The target is a helix-turn-helix transcriptional regulator from the Terrabacteria group, possibly a single domain of the full protein.

Target sequence: MAATSKNAARTTTAAHVKNPSPCLASADPSVTGSGCALRRVLDAVGGKWKILLIVALSQADELRYGELRRLVFGITNTMLAASLRELEADGLVLRTQYAEMPVRVEYSLTPQARELVPILMQLRDWGEKNL

The site spans helices carrying Y65, G66, R69, R70, N77, T78, A81, R85 and E88, strands carrying R95, Q97, V105 and Y107, and the loop residues R64, M101, P102 and V103. It is rich in arginine, with a nonpolar patch around V103.

Starting binder sequence: SKKKKKKEKKAFKLAREHFYIYLEQNKGKVTLEEARDKYNELVEIFFHDLGLEVVYTEEEFEKAKKILEKFRSQ

Predicted starting complex, target first:
């Protein structure tokens, strides 16, 4: 009984999970779509750079590309350009081009991204205590 | 593709034209780091404007650096 129970428990570890979240259990698109806000969060702000860029952008009304690069230590130009485009595509960053010579582009957070900032600060605080 | 390469050449040309104006406004009195940051900013702007994924190469920055050196020699 003990060996069977131990093997059964290891074999059925998922079976004792109460109310499993479909988005955690499957790569199936029909299961992971609308039911998985956490996956959508990771798609939007996952990776090393996007959260850091959102925090940097929260420190001003708008910032130029070069200012962002200097604020986020270690980011390469390639990673910065790619990250900004993804954040813009996900509606978290607004890119504003001003008709000047030379041309000027400023980046800012959308209102929905500004709502995320306090949550990121809580994550930072948790990390300072636990990591 | 031939169309993609033509757009890339246009983006780099526009970036250098605006970089020249930036240097004029600053009388060439910028550090190499400031110049690199500004040139890369302009490259990103014009690649984005033309719907291209941005490409950074040392060869292209060397062109911008030569422009800076012309200003410093004045």
């Amino acid at each position: 009984m003990a060996a069977t129970s131990k093997n059964a428990a290891r074999t059925t570890t998922a079976a004792h999970v109460k109310n499993p979240s479909p988005c955690l259990a499957s790569a199936d698109p029909s299961v992971t779509g609308s039911g998985c806000a956490l996956r959508r969060v990771l798609d939007a702000v996952g990776g090393k750079w996007k959260i850091l860029l959102i925090v940097a952008l929260s420190q001003a009304d708008e910032l130029r590309y070069g200012e962002l690069r200097r604020l986020v230590f270690g980011i390469t130009n390639t990673m910065l350009a790619a990250s900004l485009r993804e954040l813009e595509a996900d509606g978290l960053v607004l890119r504003t081009q001003y008709a000047e010579m030379p041309v000027r582009v400023e980046y800012s957070l959308t209102p929905q991204a500004r709502e995320l900032v306090p949550i990121l600060m809580q994550l930072r605080d948790w990390g300072e205590k636990n990591l | 593709s031939k169309k993609k390469k033509k757009k890339e050449k246009k983006a780099f040309k526009l970036a250098r034209e605006h970089f020249y104006i930036y240097l004029e406004q600053n009388k060439g009195k910028v550090t190499l780091e400031e110049a690199r940051d500004k040139y890369n900013e302009l490259v990103e702007i014009f690649f984005h404007d033309l719907g291209l994924e941005v490409v950074y190469t040392e060869e292209e920055f060397e062109k911008a650096k030569k422009i800076l050196e012309k200003f410093r020699s004045q």

This 74-residue minibinder meets the target through its first two helices and the loop that follows them. All structures and binding effects described here are computed, not measured. Each variant is built on, and compared with, the best design so far, called the reference.

## Variant 1

N40→Q, E44→I, I45→V and F47→D together give a predicted loss. Binder Q40 gains a hydrogen bond to target R69, but isoleucine cannot replace the one from E44 to target Y107. Hydrogen bonds from the backbone at 45 to target R95 and from Y56 to target Y65 also disappear. No single mutation can be blamed, and the starting design remains the reference.

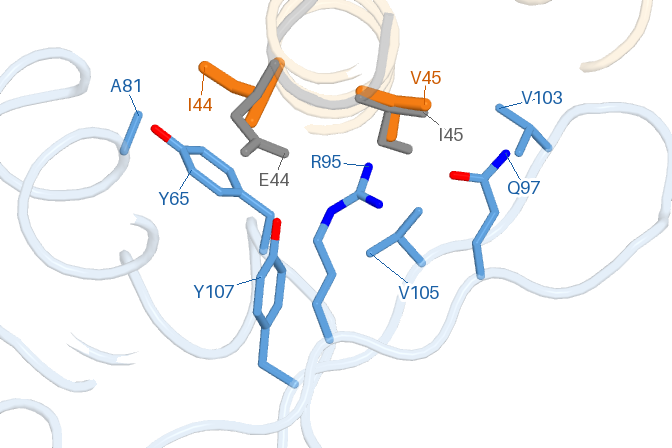
I45→V and E44→I near target Y65, V103, V105 and Y107, with old side chains gray, new ones orange and target residues blue. Dashes in these pictures mark polar contacts in a single prediction; the description keeps to bonds found in a majority of the models.

## Variant 2

With H18→M, predicted affinity is much lower. In helix 1, H18 lies against target M101, P102 and V103 and hydrogen-bonds to the V103 backbone. Methionine keeps only the M101 and P102 contacts, and binder F46 also loses touch with V103. The target backbone here probably needs a polar partner, despite its nonpolar surroundings.

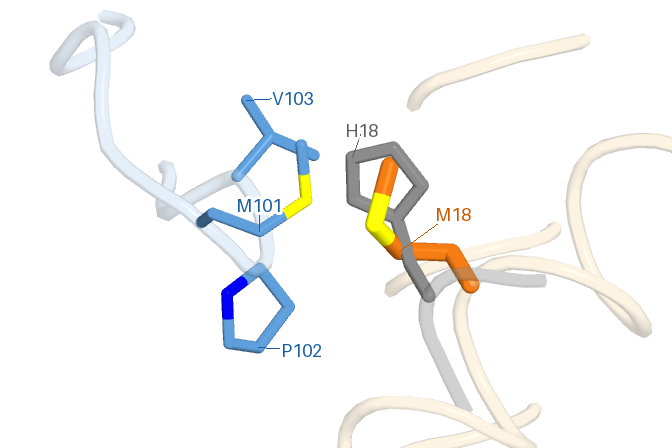
H18→M beside target M101, P102 and V103.

## Variant 3

V54→P scores above the reference and is carried forward. Both residues rest on target A81, and binder H48 actually loses its hydrogen bond to target E88, so contacts do not explain the gain. Proline restricts the backbone and may steady the binder's loop.

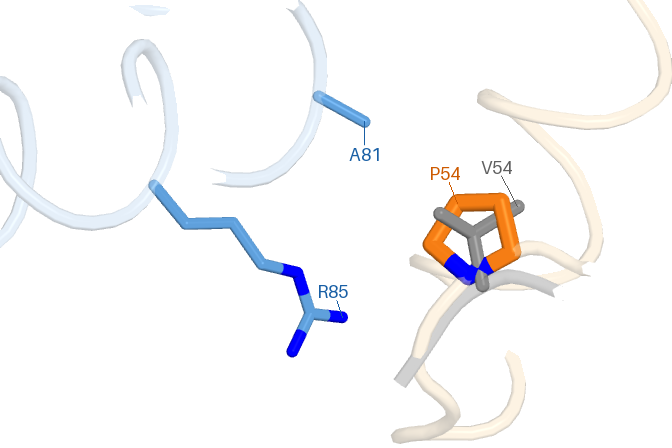
V54→P near target A81 and R85.

## Variant 4

D37→M, E41→I, D49→Y and Y56→L bring a large predicted loss. In the reference, D37 forms salt bridges with target R69 and R70, while E41 lies against target R64 and Y65. The variant cannot be placed reliably, so its contacts are unknown. Removing three acids plausibly makes it a poorer match for this basic surface.

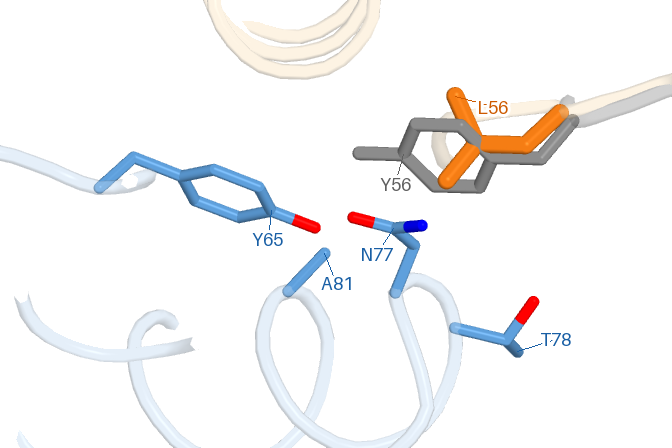
Y56→L, overlaid on the reference's pose, near target Y65, N77, T78 and A81.

## Variant 5

The combination H18→N, Q25→E, E44→F and Y56→F is expected to reduce affinity. Binder N18 preserves the hydrogen bond to target V103, but positions 25, 44 and 56 lose theirs to target M101, Y107 and Y65, respectively. F44 touches more of the target yet gives up a salt bridge to its R95. The added nonpolar contact apparently fails to offset the other changes.

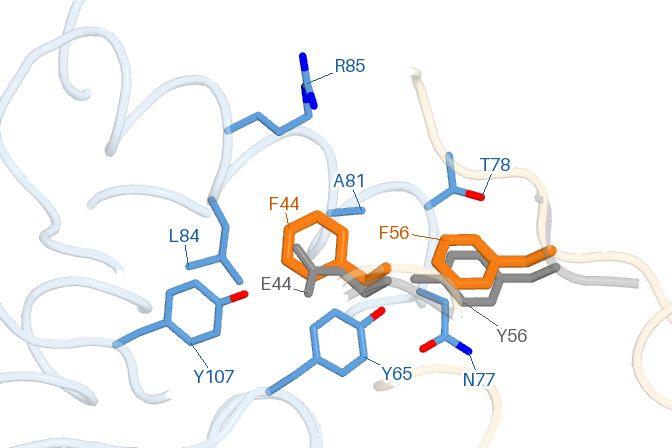
E44→F and Y56→F among target Y65, N77, T78, A81 and Y107.

## Variant 6

Q25→I with E44→F scores below the reference. Binder F44 again reaches target A81, L84 and R85 at the expense of polar links to R95 and Y107. I25 loses the hydrogen bond to the target's M101 backbone. The repeated pattern suggests that glutamate suits position 44, although position 25 changes both times too.

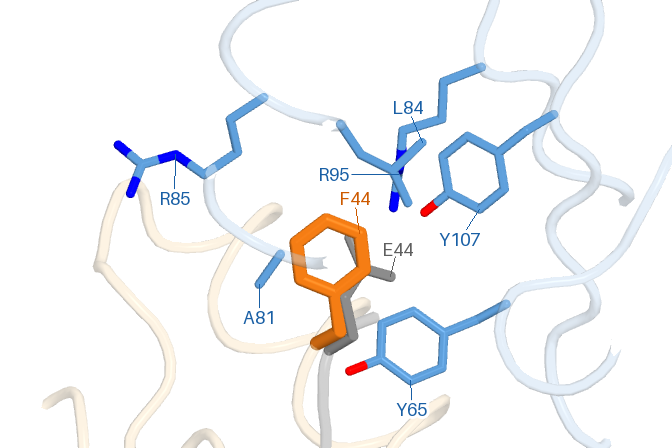
E44→F among target Y65, L84, R85, R95 and Y107.

## Variant 7

H18→N, I21→V, L42→Y and H48→Y yield a predicted gain, and all four enter the reference. N18 keeps the hydrogen bond to the target's V103 backbone, and V21 still meets target M101 and P102. Where L42 only grazes target V103, Y42 covers both P102 and V103. Y48 lies along target R85 and R95 and hydrogen-bonds to E88. The tyrosines may improve the fit, but their effects are not isolated.

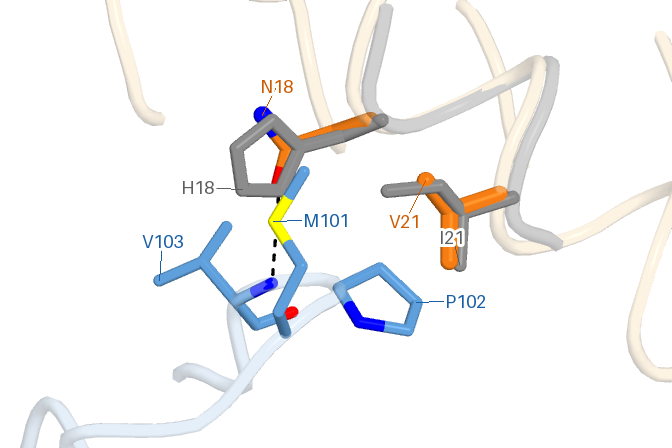
H18→N and I21→V beside target M101, P102 and V103.

## Variant 8

D37→Q is expected to hurt binding. Salt bridges to target R69 and R70 give way to a hydrogen bond with R70, suggesting that a neutral amide cannot stand in for negative charge here.

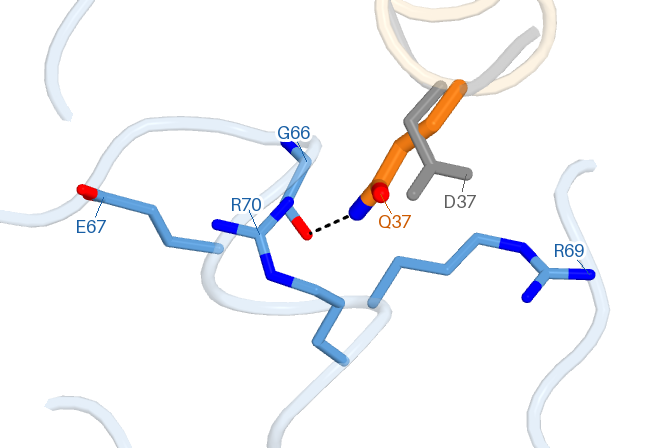
D37→Q near target R69 and R70.

## Variant 9

Predicted affinity is higher with D49→N and Y56→F, and both are kept. Binder D49 has only marginal contact with target R95 and Q97, whereas N49 hydrogen-bonds to both. F56 loses the hydrogen bond to target Y65 but keeps its ring against N77 and T78. The hydroxyl therefore seems dispensable, at least alongside N49.

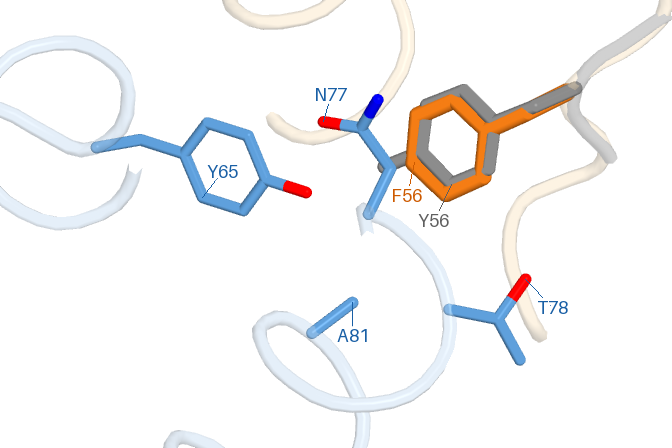
Y56→F beside target Y65, N77, T78 and A81.

## Variant 10

E41→S with N49→E scores far below the reference. Binder E41 forms a salt bridge with target R64 and a hydrogen bond to the G66 backbone, and the short serine makes neither. E49 retains the bond to target Q97 but loses the one to R95, so an acid near an arginine does not guarantee a pairing. Either mutation could contribute.

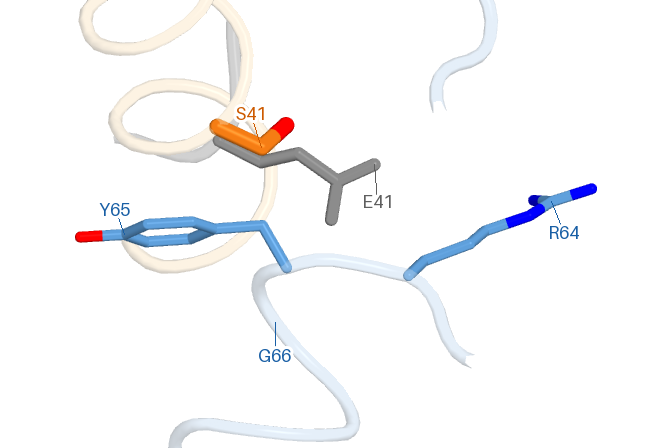
E41→S beside target R64, Y65 and G66.

## Variant 11

I45→L alone causes a large predicted loss. Both isomers contact target V103 and V105, so the contacts leave this unexplained. Isoleucine's branching may simply fit the patch better.

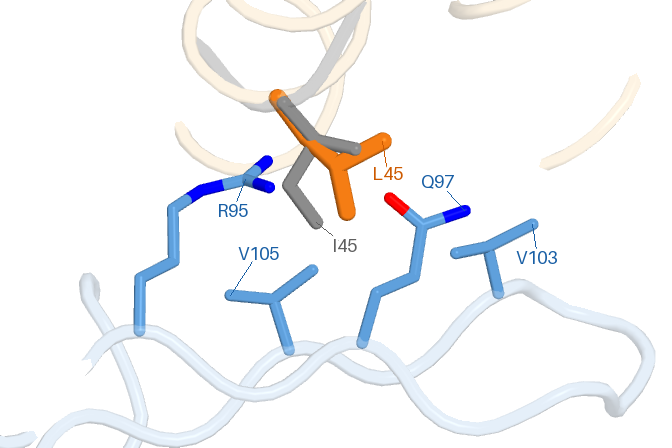
I45→L near target R95, Q97, V103 and V105.

## Variant 12

N18→H, V21→I, Y22→W and Y39→F leave predicted affinity about the same, and the reference stands. Histidine, like asparagine, bonds to the target's V103 backbone, and I21 meets the same target residues as V21. Binder position 22 only brushes target P102, while 39 makes no lasting contact. The swaps appear to conserve what the interface uses.

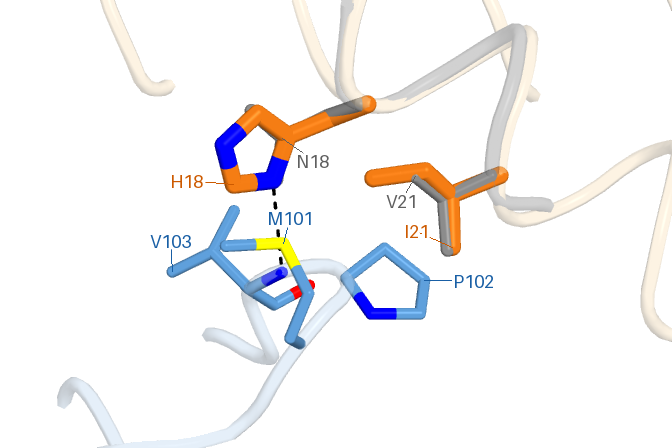
N18→H and V21→I beside target M101, P102 and V103.

## Variant 13

E41→D and Y48→W are expected to reduce affinity sharply. Aspartate keeps the charge and the bond to target G66, but loses R64 and Y65, probably because it is one carbon shorter. Tryptophan adds contact with target L84 and Y107 but drops the hydrogen bond to E88. Reach and polar geometry may matter more here than bulk.

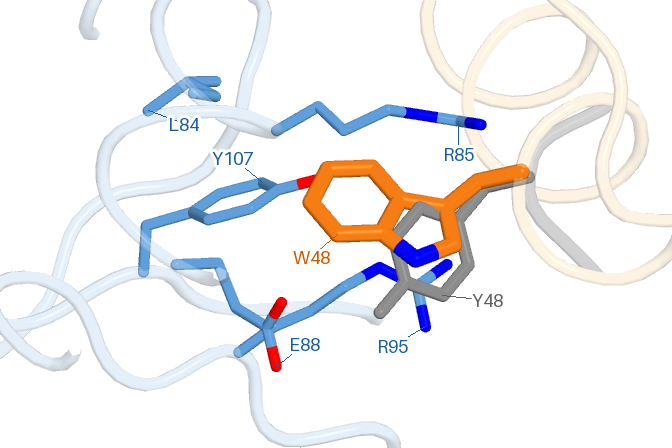
Y48→W among target L84, R85, E88, R95 and Y107.

## Variant 14

K3→E with Y22→W scores roughly level with the reference and is not adopted. Binder position 3 has no stable target partner with either charge, and tryptophan at 22, like tyrosine, merely skims target P102.

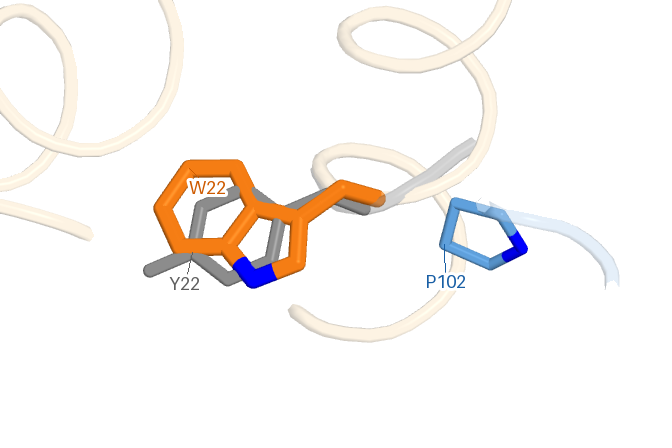
Y22→W near target P102.

## Variant 15

Predicted affinity is lower after L52→F and F56→N. Position 52 bonds to target R85 through its backbone, and that link survives. N56 touches target N77 but no longer T78, and binder N49 loses its bonds to target R95 and Q97. Removing the ring at 56 is a plausible cause, though it is not tested alone.

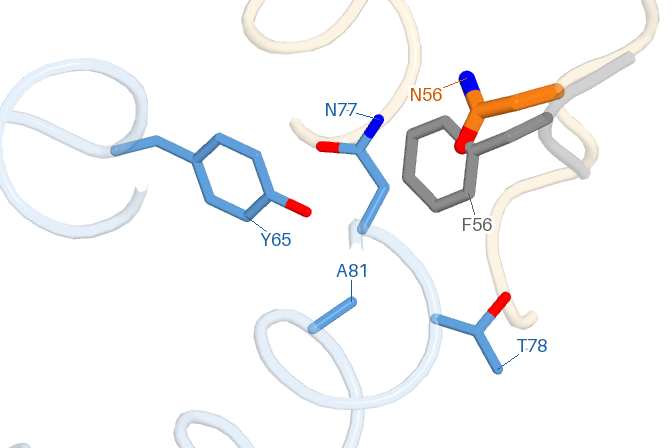
F56→N near target Y65, N77, T78 and A81.

## Variant 16

E41→L with Y48→Q produces a large predicted loss. Leucine retains contact with target Y65 but has no polar group for R64 or G66. Glutamine loses target E88 and scarcely reaches R85 and R95. The binder also shifts, breaking links from its D37 and L52 to target R70 and R85, which suggests that one or both original residues help set its position.

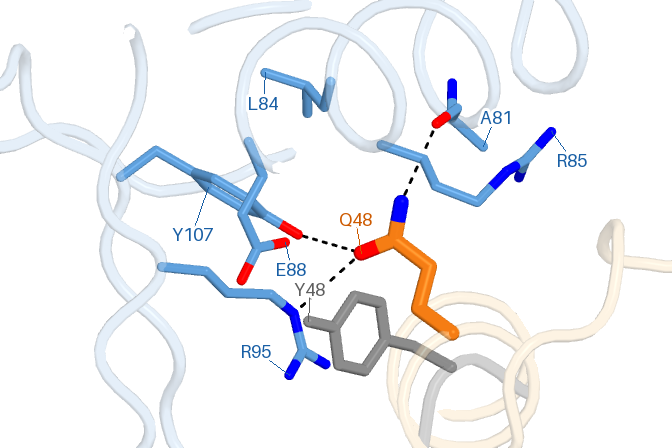
Y48→Q near target R85, E88 and R95.

## Variant 17

Y22→I makes essentially no difference to predicted affinity and is not kept. Isoleucine settles against target P102, and binder Y42 gains a hydrogen bond to the target's V103 backbone, but binder I45 loses contact with V103. These changes may cancel.

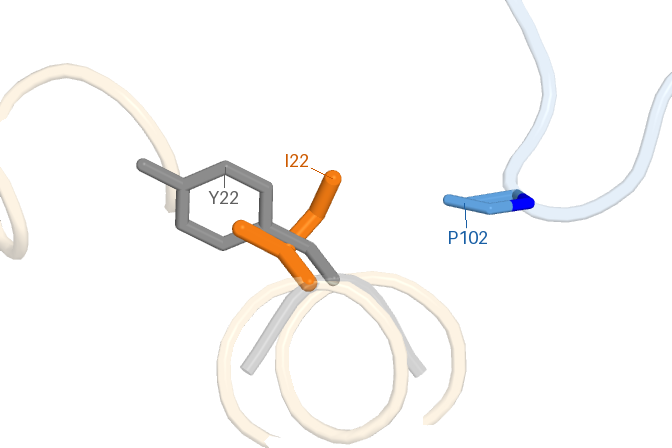
Y22→I beside target P102.

## What the target wants

The best design is variant 9, which scores far above the start. It carries H18→N, I21→V, L42→Y, H48→Y, D49→N, V54→P and Y56→F.

Final sequence: SKKKKKKEKKAFKLARENFYVYLEQNKGKVTLEEARDKYNEYVEIFFYNLGLEPVFTEEEFEKAKKILEKFRSQ

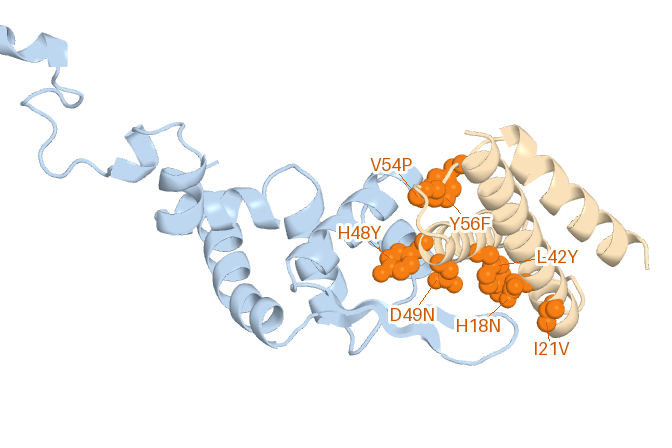
The final complex, with the target pale blue, the binder pale orange and side chains that differ from the start as orange spheres.

Against the target's M101–V105 stretch, the predictions favor nonpolar contact around a hydrogen bond to the V103 backbone. That means asparagine or histidine at binder position 18, valine or isoleucine at 21, and isoleucine at 45. Facing the target's R64, R69 and R70, they favor well-placed acids, with aspartate at 37 and the longer glutamate at 41.

The favored binder also has Y42 against target P102 and V103, with hydrogen bonds from E44 to target Y107, Y48 to target E88, and N49 to target R95 and Q97. Its loop sets proline at 54 on target A81 and an aromatic ring at 56 on target N77 and T78. Single mutations support the preferences at 18, 37, 45 and 54, while the rest are inferred from combinations.

The predictions argue against methionine at 18, leucine at 45 and neutralizing 37. Less directly, they disfavor shortening 41 or trading the polar bonds at 44 and 48 for bulk. Binder positions 3, 22 and 39 appear tolerant of the substitutions tried.